The site on this target, a predicted transcriptional regulator from Eubacteriales, posed a problem of mixed chemistry. Nonpolar side chains on its helices and loops lay close to charged ones, so a binder had to cover greasy surface while accommodating groups that are costly to take out of water.

The target sequence, possibly a single domain of the protein, was: MNFDSKIPIYLQLHNHFQKLILSGELAPGMPIPSFRKIASEAQVNTNTVQRAMISLVHEGLVGKETGKGYSVIKDQEKIMYRRQELVQYTTKQFLHAMKALGYDRQQIIEVVFQYSNDNSDYGFENRIPTKGKLAER

The starting binder was a 118-residue nanobody (VHH): EVQLQASGGGLVQPGGSLRLSCAASGITFALLTMSWYRQAPGKQREVVATITLFGNTKYQDSVEGRFTISRDMAKNTVYLQMNSLKPEDTAVYFCNADNPFAGDKQYWGQGTQVTVSS

Computed backbone of the complex, before any changes:
Amino acid sequence: MNFDSKIPIYLQLHNHFQKLILSGELAPGMPIPSFRKIASEAQVNTNTVQRAMISLVHEGLVGKETGKGYSVIKDQEKIMYRRQELVQYTTKQFLHAMKALGYDRQQIIEVVFQYSNDNSDYGFENRIPTKGKLAER
Amino acid sequence: EVQLQASGGGLVQPGGSLRLSCAASGITFALLTMSWYRQAPGKQREVVATITLFGNTKYQDSVEGRFTISRDMAKNTVYLQMNSLKPEDTAVYFCNADNPFAGDKQYWGQGTQVTVSS
């Protein structure tokens, strides 16, 4: 994982697992590998992995059973509700930011349509055009 | 059914380049750690390069700086770009998948021959 030095490593691990859970790639009830294995795979210490996993438990996406390791929660409805919350929050923040840049509703729709058709990868930071080009559309 | 399909081997002169590909099917690619191994005649199979499920890379000392492991999540494919090839790189190359979420279950592809000679 290419860690961003500006963001705590445990939070980046948290976000990586959150994405796997909310996308369905890591299914409800699936066991989480040992902290030692994750630490080796991510090239971090085990305390960092533990902190990330505790934060996923606090978010309600990962559970721990006594005498057993960690696993994704079994309740798919809670997972889908959390996904919906993040979609709503992310959309609200996006619209607010675009309005602050002077975009109206129609201009925002056109930008989203253009970028969704560019077939770029999911790296959101990679495809923001130069400032003036979006205003001309 | 999990399948790993490796390709891209061949005969090349010293200093040349090859790109190996390994496509994975029947498994959730985002959960896999992918590696390239090689086995030269009369030697044990050894790991050459690894890309973890988090995208971290690790290389055998003898290939670091010459080989680059990468992956395409959309195509469920791992690559090994091999530059500045040397005769000692001659081996059968194998791709390997490890699933940490399934008790470190491993899957192996068929080998592809890489031969570096004048």

Nothing was assayed; all structures and effects on binding were a model's predictions. Numbering ran sequentially along each chain, not by an antibody scheme.

At the start, the binder's CDR1 laid Thr28 against target Glu25 and Leu31 against target Leu20 and Leu26. Binder Thr33 and Thr52 hydrogen-bonded to target Glu41, the latter to its backbone. Phe54 in CDR2 and Phe101 in CDR3 both reached target Phe17, while binder Asp98 and Asp104 formed salt bridges with target Lys37. Each variant was built on, and compared with, the best design so far, called the working design.

Once Ala30→Ser and Leu31→Met were made in CDR1, the predicted interaction with the target was severely undermined. Ala30 had only grazed target Leu20 and Glu25, whereas Leu31 had nestled against target Leu20 and Leu26. The variant could not be placed reliably, so its contacts were unknown. A flexible methionine may have suited that patch less than a branched leucine, but the two swaps were not separated.

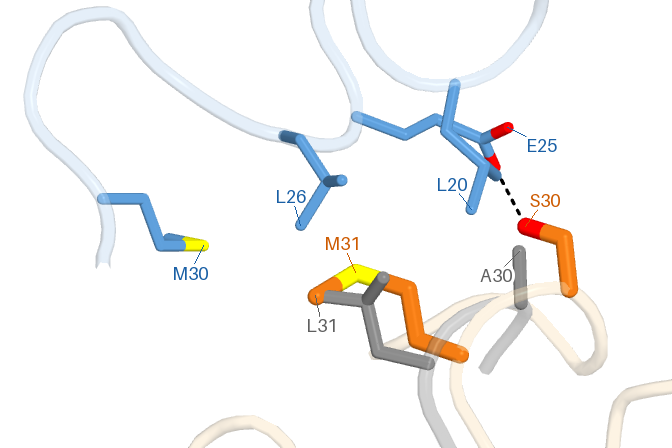
Leu31→Met and Ala30→Ser near target Leu20, Glu25 and Leu26, with old side chains gray, new ones orange and target residues blue. In every panel, a dashed line is a polar contact in that particular model; the discussion ignores those that don't recur across predictions.

The swap Phe101→Met was evaluated in CDR3, and the result was predicted to bind far more loosely than the working design. The ring had rested against target Phe17, Leu26, Met30 and Pro33, and without it no dependable bound structure emerged. Methionine is also nonpolar, which suggested that this patch needed the breadth and rigidity of a ring.

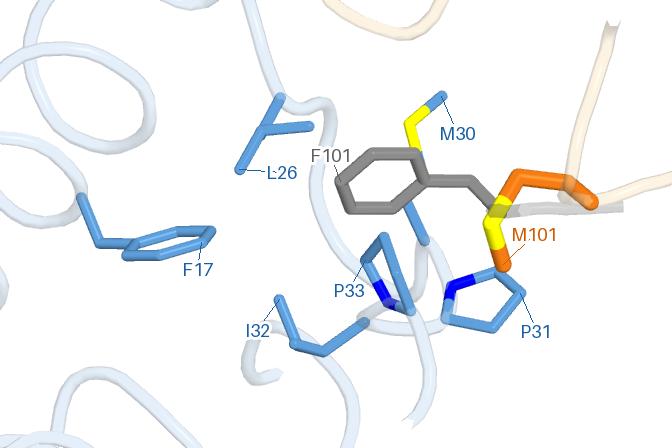
Phe101→Met beside target Phe17, Leu26, Met30 and Pro33.

For the variant with Thr33→Asp in CDR1 and Asn56→Ile in CDR2, modelled binding deteriorated sharply. Thr33 had hydrogen-bonded to target Glu41, and Asn56 to target Gln43 and the Met1 backbone. The new complex was too uncertain to interpret. Repulsion between Asp33 and the target's glutamate was a plausible cause, though neither swap was tried alone.

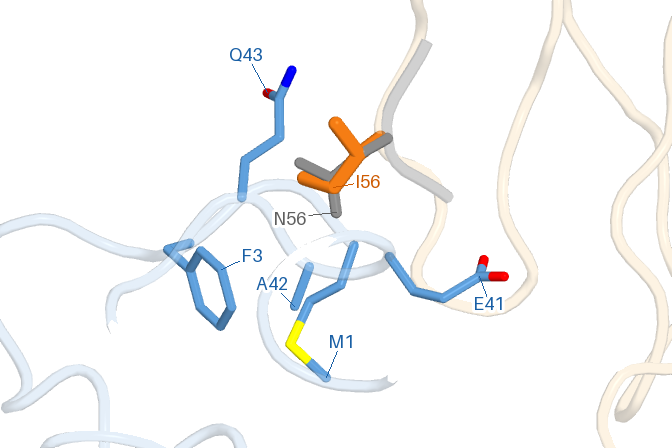
Asn56→Ile with target Met1, Ala42 and Gln43.

With Leu53→Arg in CDR2 and Phe101→Ile in CDR3, the computed interaction was greatly weakened. Leu53 had made only glancing contact with target His16 and Glu41, while Phe101 had covered the patch around target Phe17 and Leu26. No trustworthy arrangement was found. Loss of the ring could again have been responsible, although the bulky, charged arginine may have contributed.

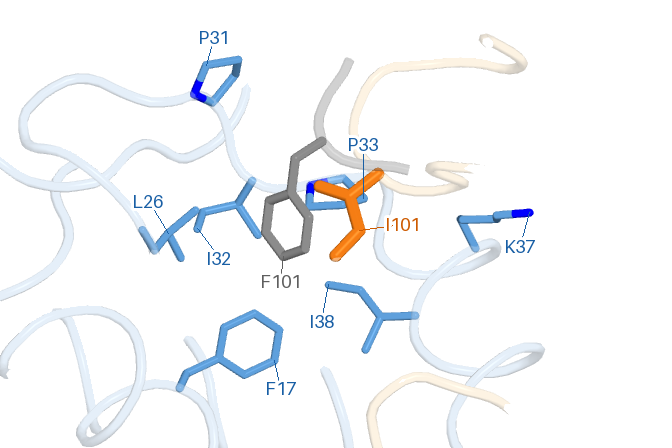
Phe101→Ile, overlaid on the earlier design's pose, near target Phe17, Leu26 and Pro33.

The CDR3 swaps Asp98→Asn and Pro100→Ile were evaluated together, and gave a tighter predicted binder than the working design. Asp98 had paired with target Lys37 but also sat near the like charge of target Glu41; neutral Asn98 made no lasting contact. Ile100 kept proline's packing against target Pro33 and Lys37 and extended it to Glu41. Either the added packing or relief of repulsion could have helped, and both swaps entered the working design.

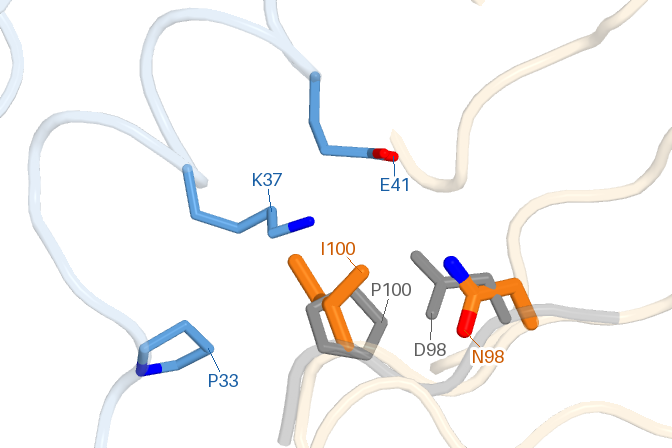
Pro100→Ile and Asp98→Asn with target Pro33, Lys37 and Glu41.

For the CDR2 variant carrying Phe54→Asn and Gly55→Val, binding was expected to deteriorate badly. Phe54 had been surrounded by target Leu13, His16, Phe17, Ile38, Glu41 and Ala42, while Gly55 had just brushed target Asn2. The binder's position became uncertain. A small amide probably filled that largely nonpolar pocket poorly, and valine may have strained a backbone shaped around glycine.

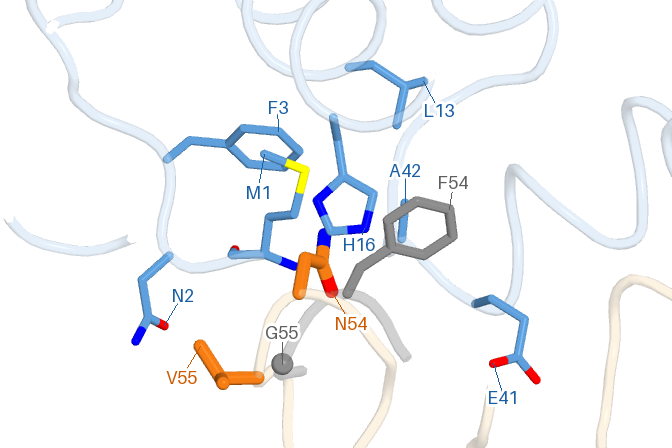
Phe54→Asn and Gly55→Val, overlaid on the earlier design's pose, near target Asn2, Leu13, His16 and Ala42.

Once Asn56→Val was made in CDR2, the modelled interaction was strengthened. Asparagine had touched target Met1, Ala42 and Gln43 and hydrogen-bonded to Gln43. Valine kept only the packing on Ala42 and Gln43. A hydrogen bond that competes with water often earns little, so a compact nonpolar group may have been the better partner for this edge of the site. Val56 was carried forward.

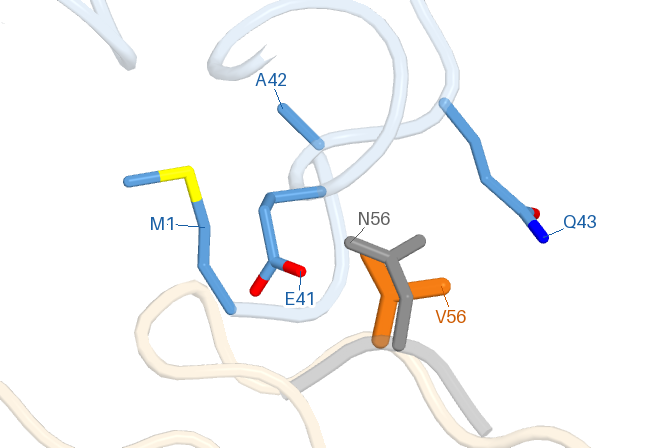
Asn56→Val beside target Met1, Ala42 and Gln43.

The swap under evaluation next was Asn99→His in CDR3, and it yielded a far looser binder in the prediction. Neither residue touched the target consistently, but the neighbours changed. Binder Ile100 lost target Glu41, Phe101 lost target Phe17 while gaining Met30, and Asp104 lost its salt bridge to target Lys37. Histidine seemed to have shifted the loop in this background, and the variant was set aside.

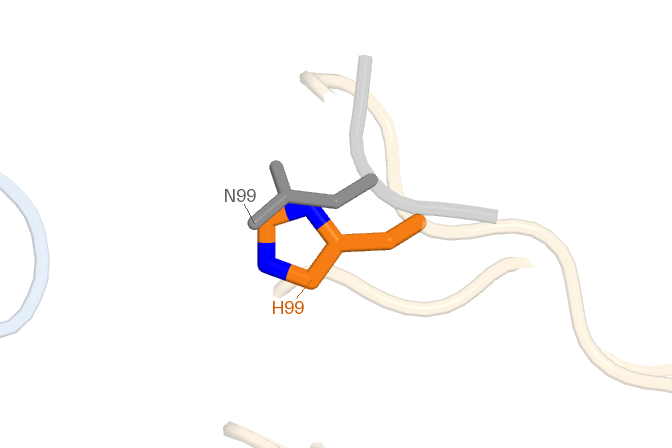
Asn99→His, with no target residue near enough to be drawn.

For the variant combining Gly55→Asp in CDR2 with Phe101→Glu in CDR3, predicted binding fell steeply. Gly55 had shared a backbone hydrogen bond with target Met1, and Phe101 had lain on target Phe17, Leu26 and Pro33. The model settled on no convincing complex. Burying a carboxylate on that nonpolar patch was probably costly, and losing glycine's flexibility may have added to the cost.

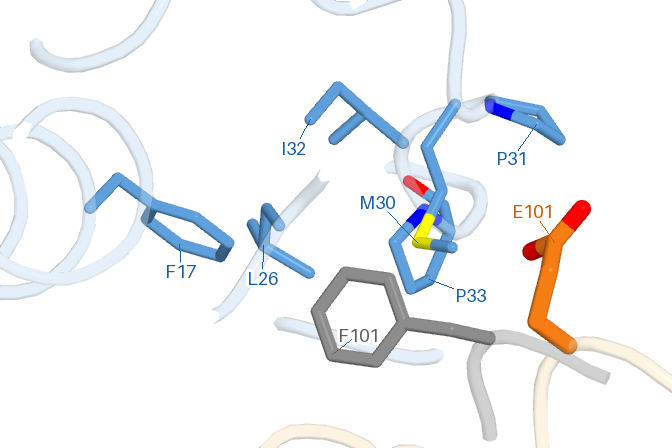
Phe101→Glu among target Phe17, Leu26, Met30 and Pro33.

Once Thr52→His and Val56→Lys were introduced in CDR2, the computed interaction was heavily undermined. His52 still touched and hydrogen-bonded to target Glu41, but threonine's bond to that residue's backbone was gone. Lys56 kept target Gln43 and lost Ala42. Nearby, binder Leu53 traded its packing on Glu41 for a hydrogen bond from its own backbone. The larger side chains may have fitted this stretch less closely, though their shares of the loss were unresolved.

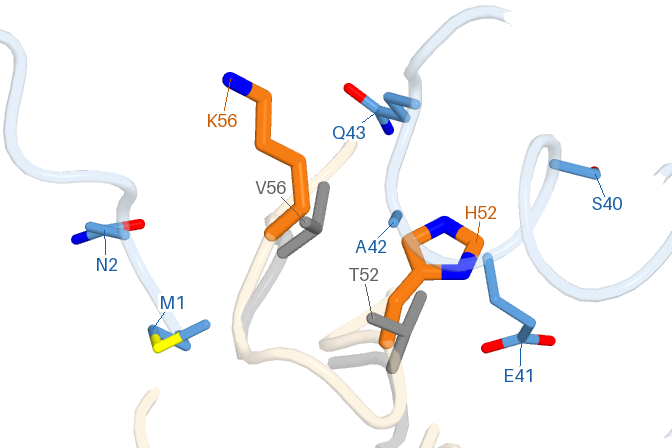
Val56→Lys and Thr52→His with target Glu41, Ala42 and Gln43.

Leu31→Phe in CDR1 and Asp104→Gly in CDR3 were evaluated as a pair, and the resulting binder was predicted to be much looser than the working design. Phe31 lay against target Glu25 instead of Leu20 and Leu26, and Gly104 offered nothing in place of the salt bridge to target Lys37. A nonpolar match and a charge pair vanished together, so either could have explained the decline.

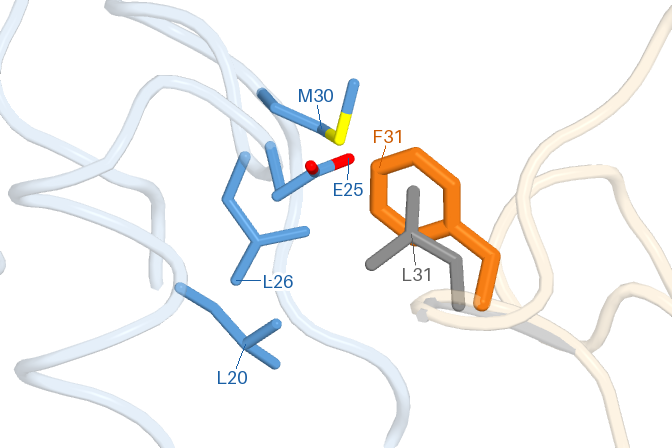
Leu31→Phe near target Leu20, Glu25 and Leu26.

For the Asn98→Asp variant, which restored the starting residue in CDR3, modelled binding persisted about unchanged. Where asparagine had made no stable contact, aspartate again approached the like charge of target Glu41, without regaining its salt bridge. Charge here apparently mattered little, which pointed to Pro100→Ile as the source of the earlier gain. The working design kept Asn98.

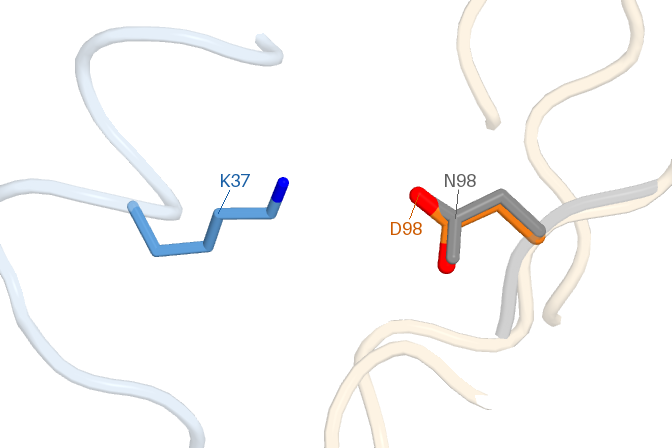
Asn98→Asp with target Lys37.

Once Phe54→Leu was made in CDR2, the predicted interaction was weakened. Leucine retained the backbone hydrogen bond with target Met1 and the packing on target Leu13, His16, Glu41 and Ala42, but no longer reached Phe17 or Ile38. A new hydrogen bond from the backbone of binder Leu53 to target Glu41 did not make up the difference. The smaller side chain apparently left part of the pocket unfilled, and Phe54 stayed.

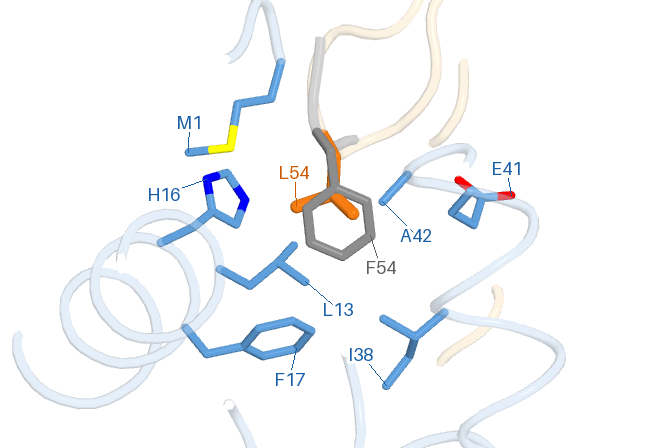
Phe54→Leu among target Leu13, His16, Phe17 and Ile38.

Evaluation of Leu31→Phe in CDR1 with Ile100→Asp in CDR3 gave a far looser computed binder than the working design. Leu31 had contacted target Leu20 and Leu26, and Ile100 target Pro33, Lys37 and Glu41. Their replacements could not be located with any assurance. Aspartate would have removed nonpolar surface and brought a like charge toward Glu41, but Phe31, never tried alone, also remained suspect.

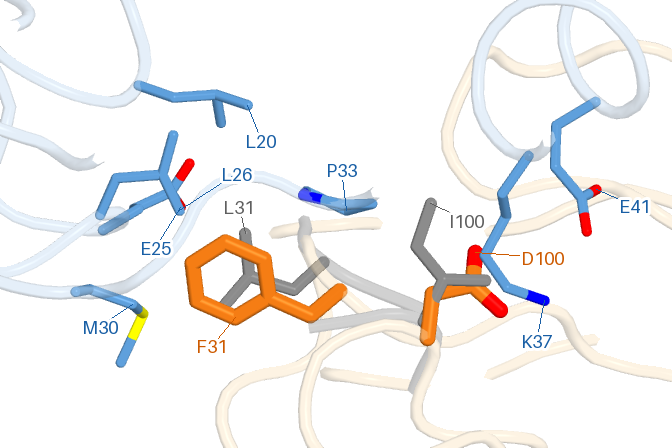
Leu31→Phe and Ile100→Asp with target Leu20, Leu26, Pro33, Lys37 and Glu41.

For the variant with Leu31→Pro in CDR1 and Phe54→Ser in CDR2, expected binding deteriorated greatly. The swaps removed the side chains that had covered target Leu20 and Leu26 and filled the pocket around target Phe17 and Ile38, and no clear binding geometry remained. Serine was probably too small and polar for the pocket, and proline may also have distorted CDR1.

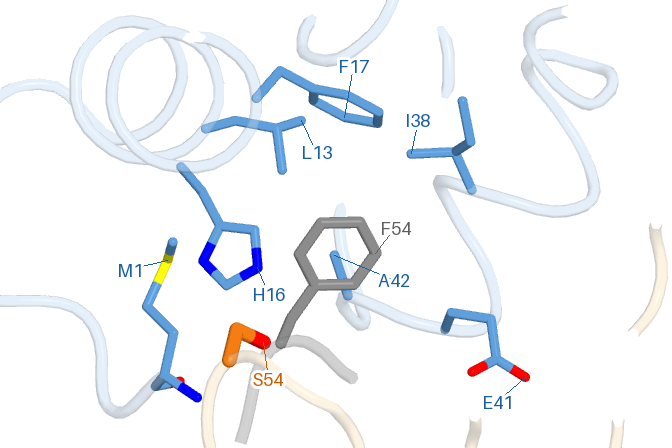
Phe54→Ser, overlaid on the earlier design's pose, near target Leu13, His16, Phe17 and Ile38.

Once Leu53→Ile in CDR2 and Asn99→His in CDR3 were made together, the predicted interaction was strengthened. Ile53 kept the hydrogen bond from its backbone to target His16 but lost leucine's packing on target Glu41, and position 99 still had no persistent contact. These contacts did not explain the gain. Since His99 alone had been strongly unfavorable, Ile53 evidently made the difference, whether by itself or in concert with the histidine. Both swaps were kept.

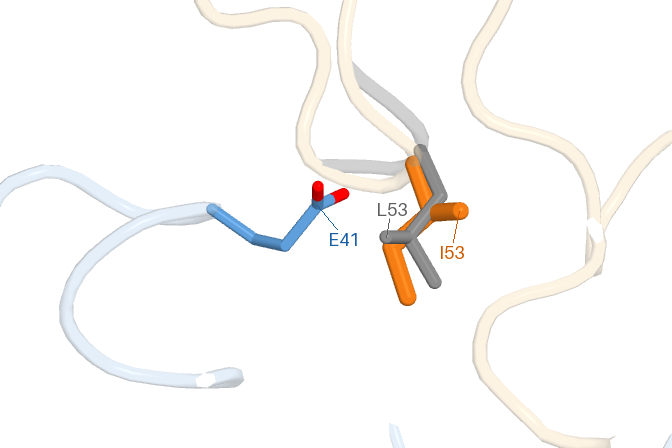
Leu53→Ile beside target Glu41.

That variant was the best design overall, carrying Leu53→Ile, Asn56→Val, Asp98→Asn, Asn99→His and Pro100→Ile. It was predicted to bind far better than the starting nanobody, and its interface was modelled with confidence.

Its sequence was: EVQLQASGGGLVQPGGSLRLSCAASGITFALLTMSWYRQAPGKQREVVATITIFGVTKYQDSVEGRFTISRDMAKNTVYLQMNSLKPEDTAVYFCNANHIFAGDKQYWGQGTQVTVSS

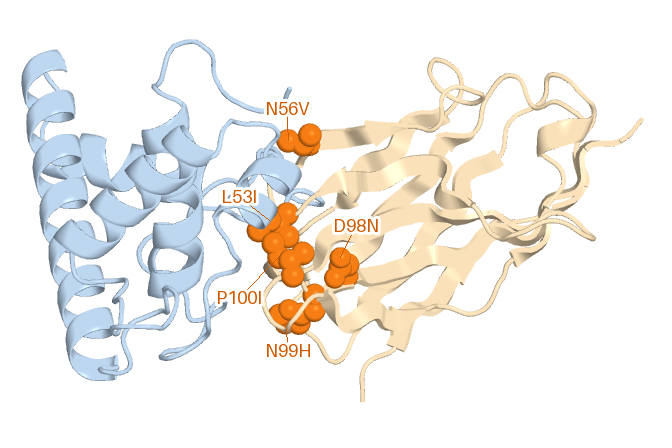
The whole final complex, with the target pale blue, the binder pale orange and the side chains that differ from the start as orange spheres.

Overall, the predictions favored a binder anchored by two aromatic rings: Phe54 in the pocket lined by target Leu13, His16, Phe17 and Ile38, and Phe101 across target Phe17, Leu26 and Pro33. Even the nonpolar substitutes tried at these positions fell short. Around the rings, they favored branched aliphatic side chains, with Val56 on target Ala42 and Gln43 and Ile100 over target Pro33, Lys37 and Glu41. Leu31 on target Leu20 and Leu26 fitted the same pattern, although it was only ever changed alongside another residue.

With the same caveat, the predictions favored keeping the binder's small hydrogen-bonding Thr33 and Thr52 at target Glu41, glycine at position 55, and acidic Asp104 opposite target Lys37. Binder position 98 accepted either asparagine or aspartate, while His99 was favored only in the company of Ile53. The variants they disfavored shrank either ring, put polar or charged groups on the nonpolar patches, placed an acid at binder position 33 or 100, or brought bulky polar side chains to positions 52 and 56.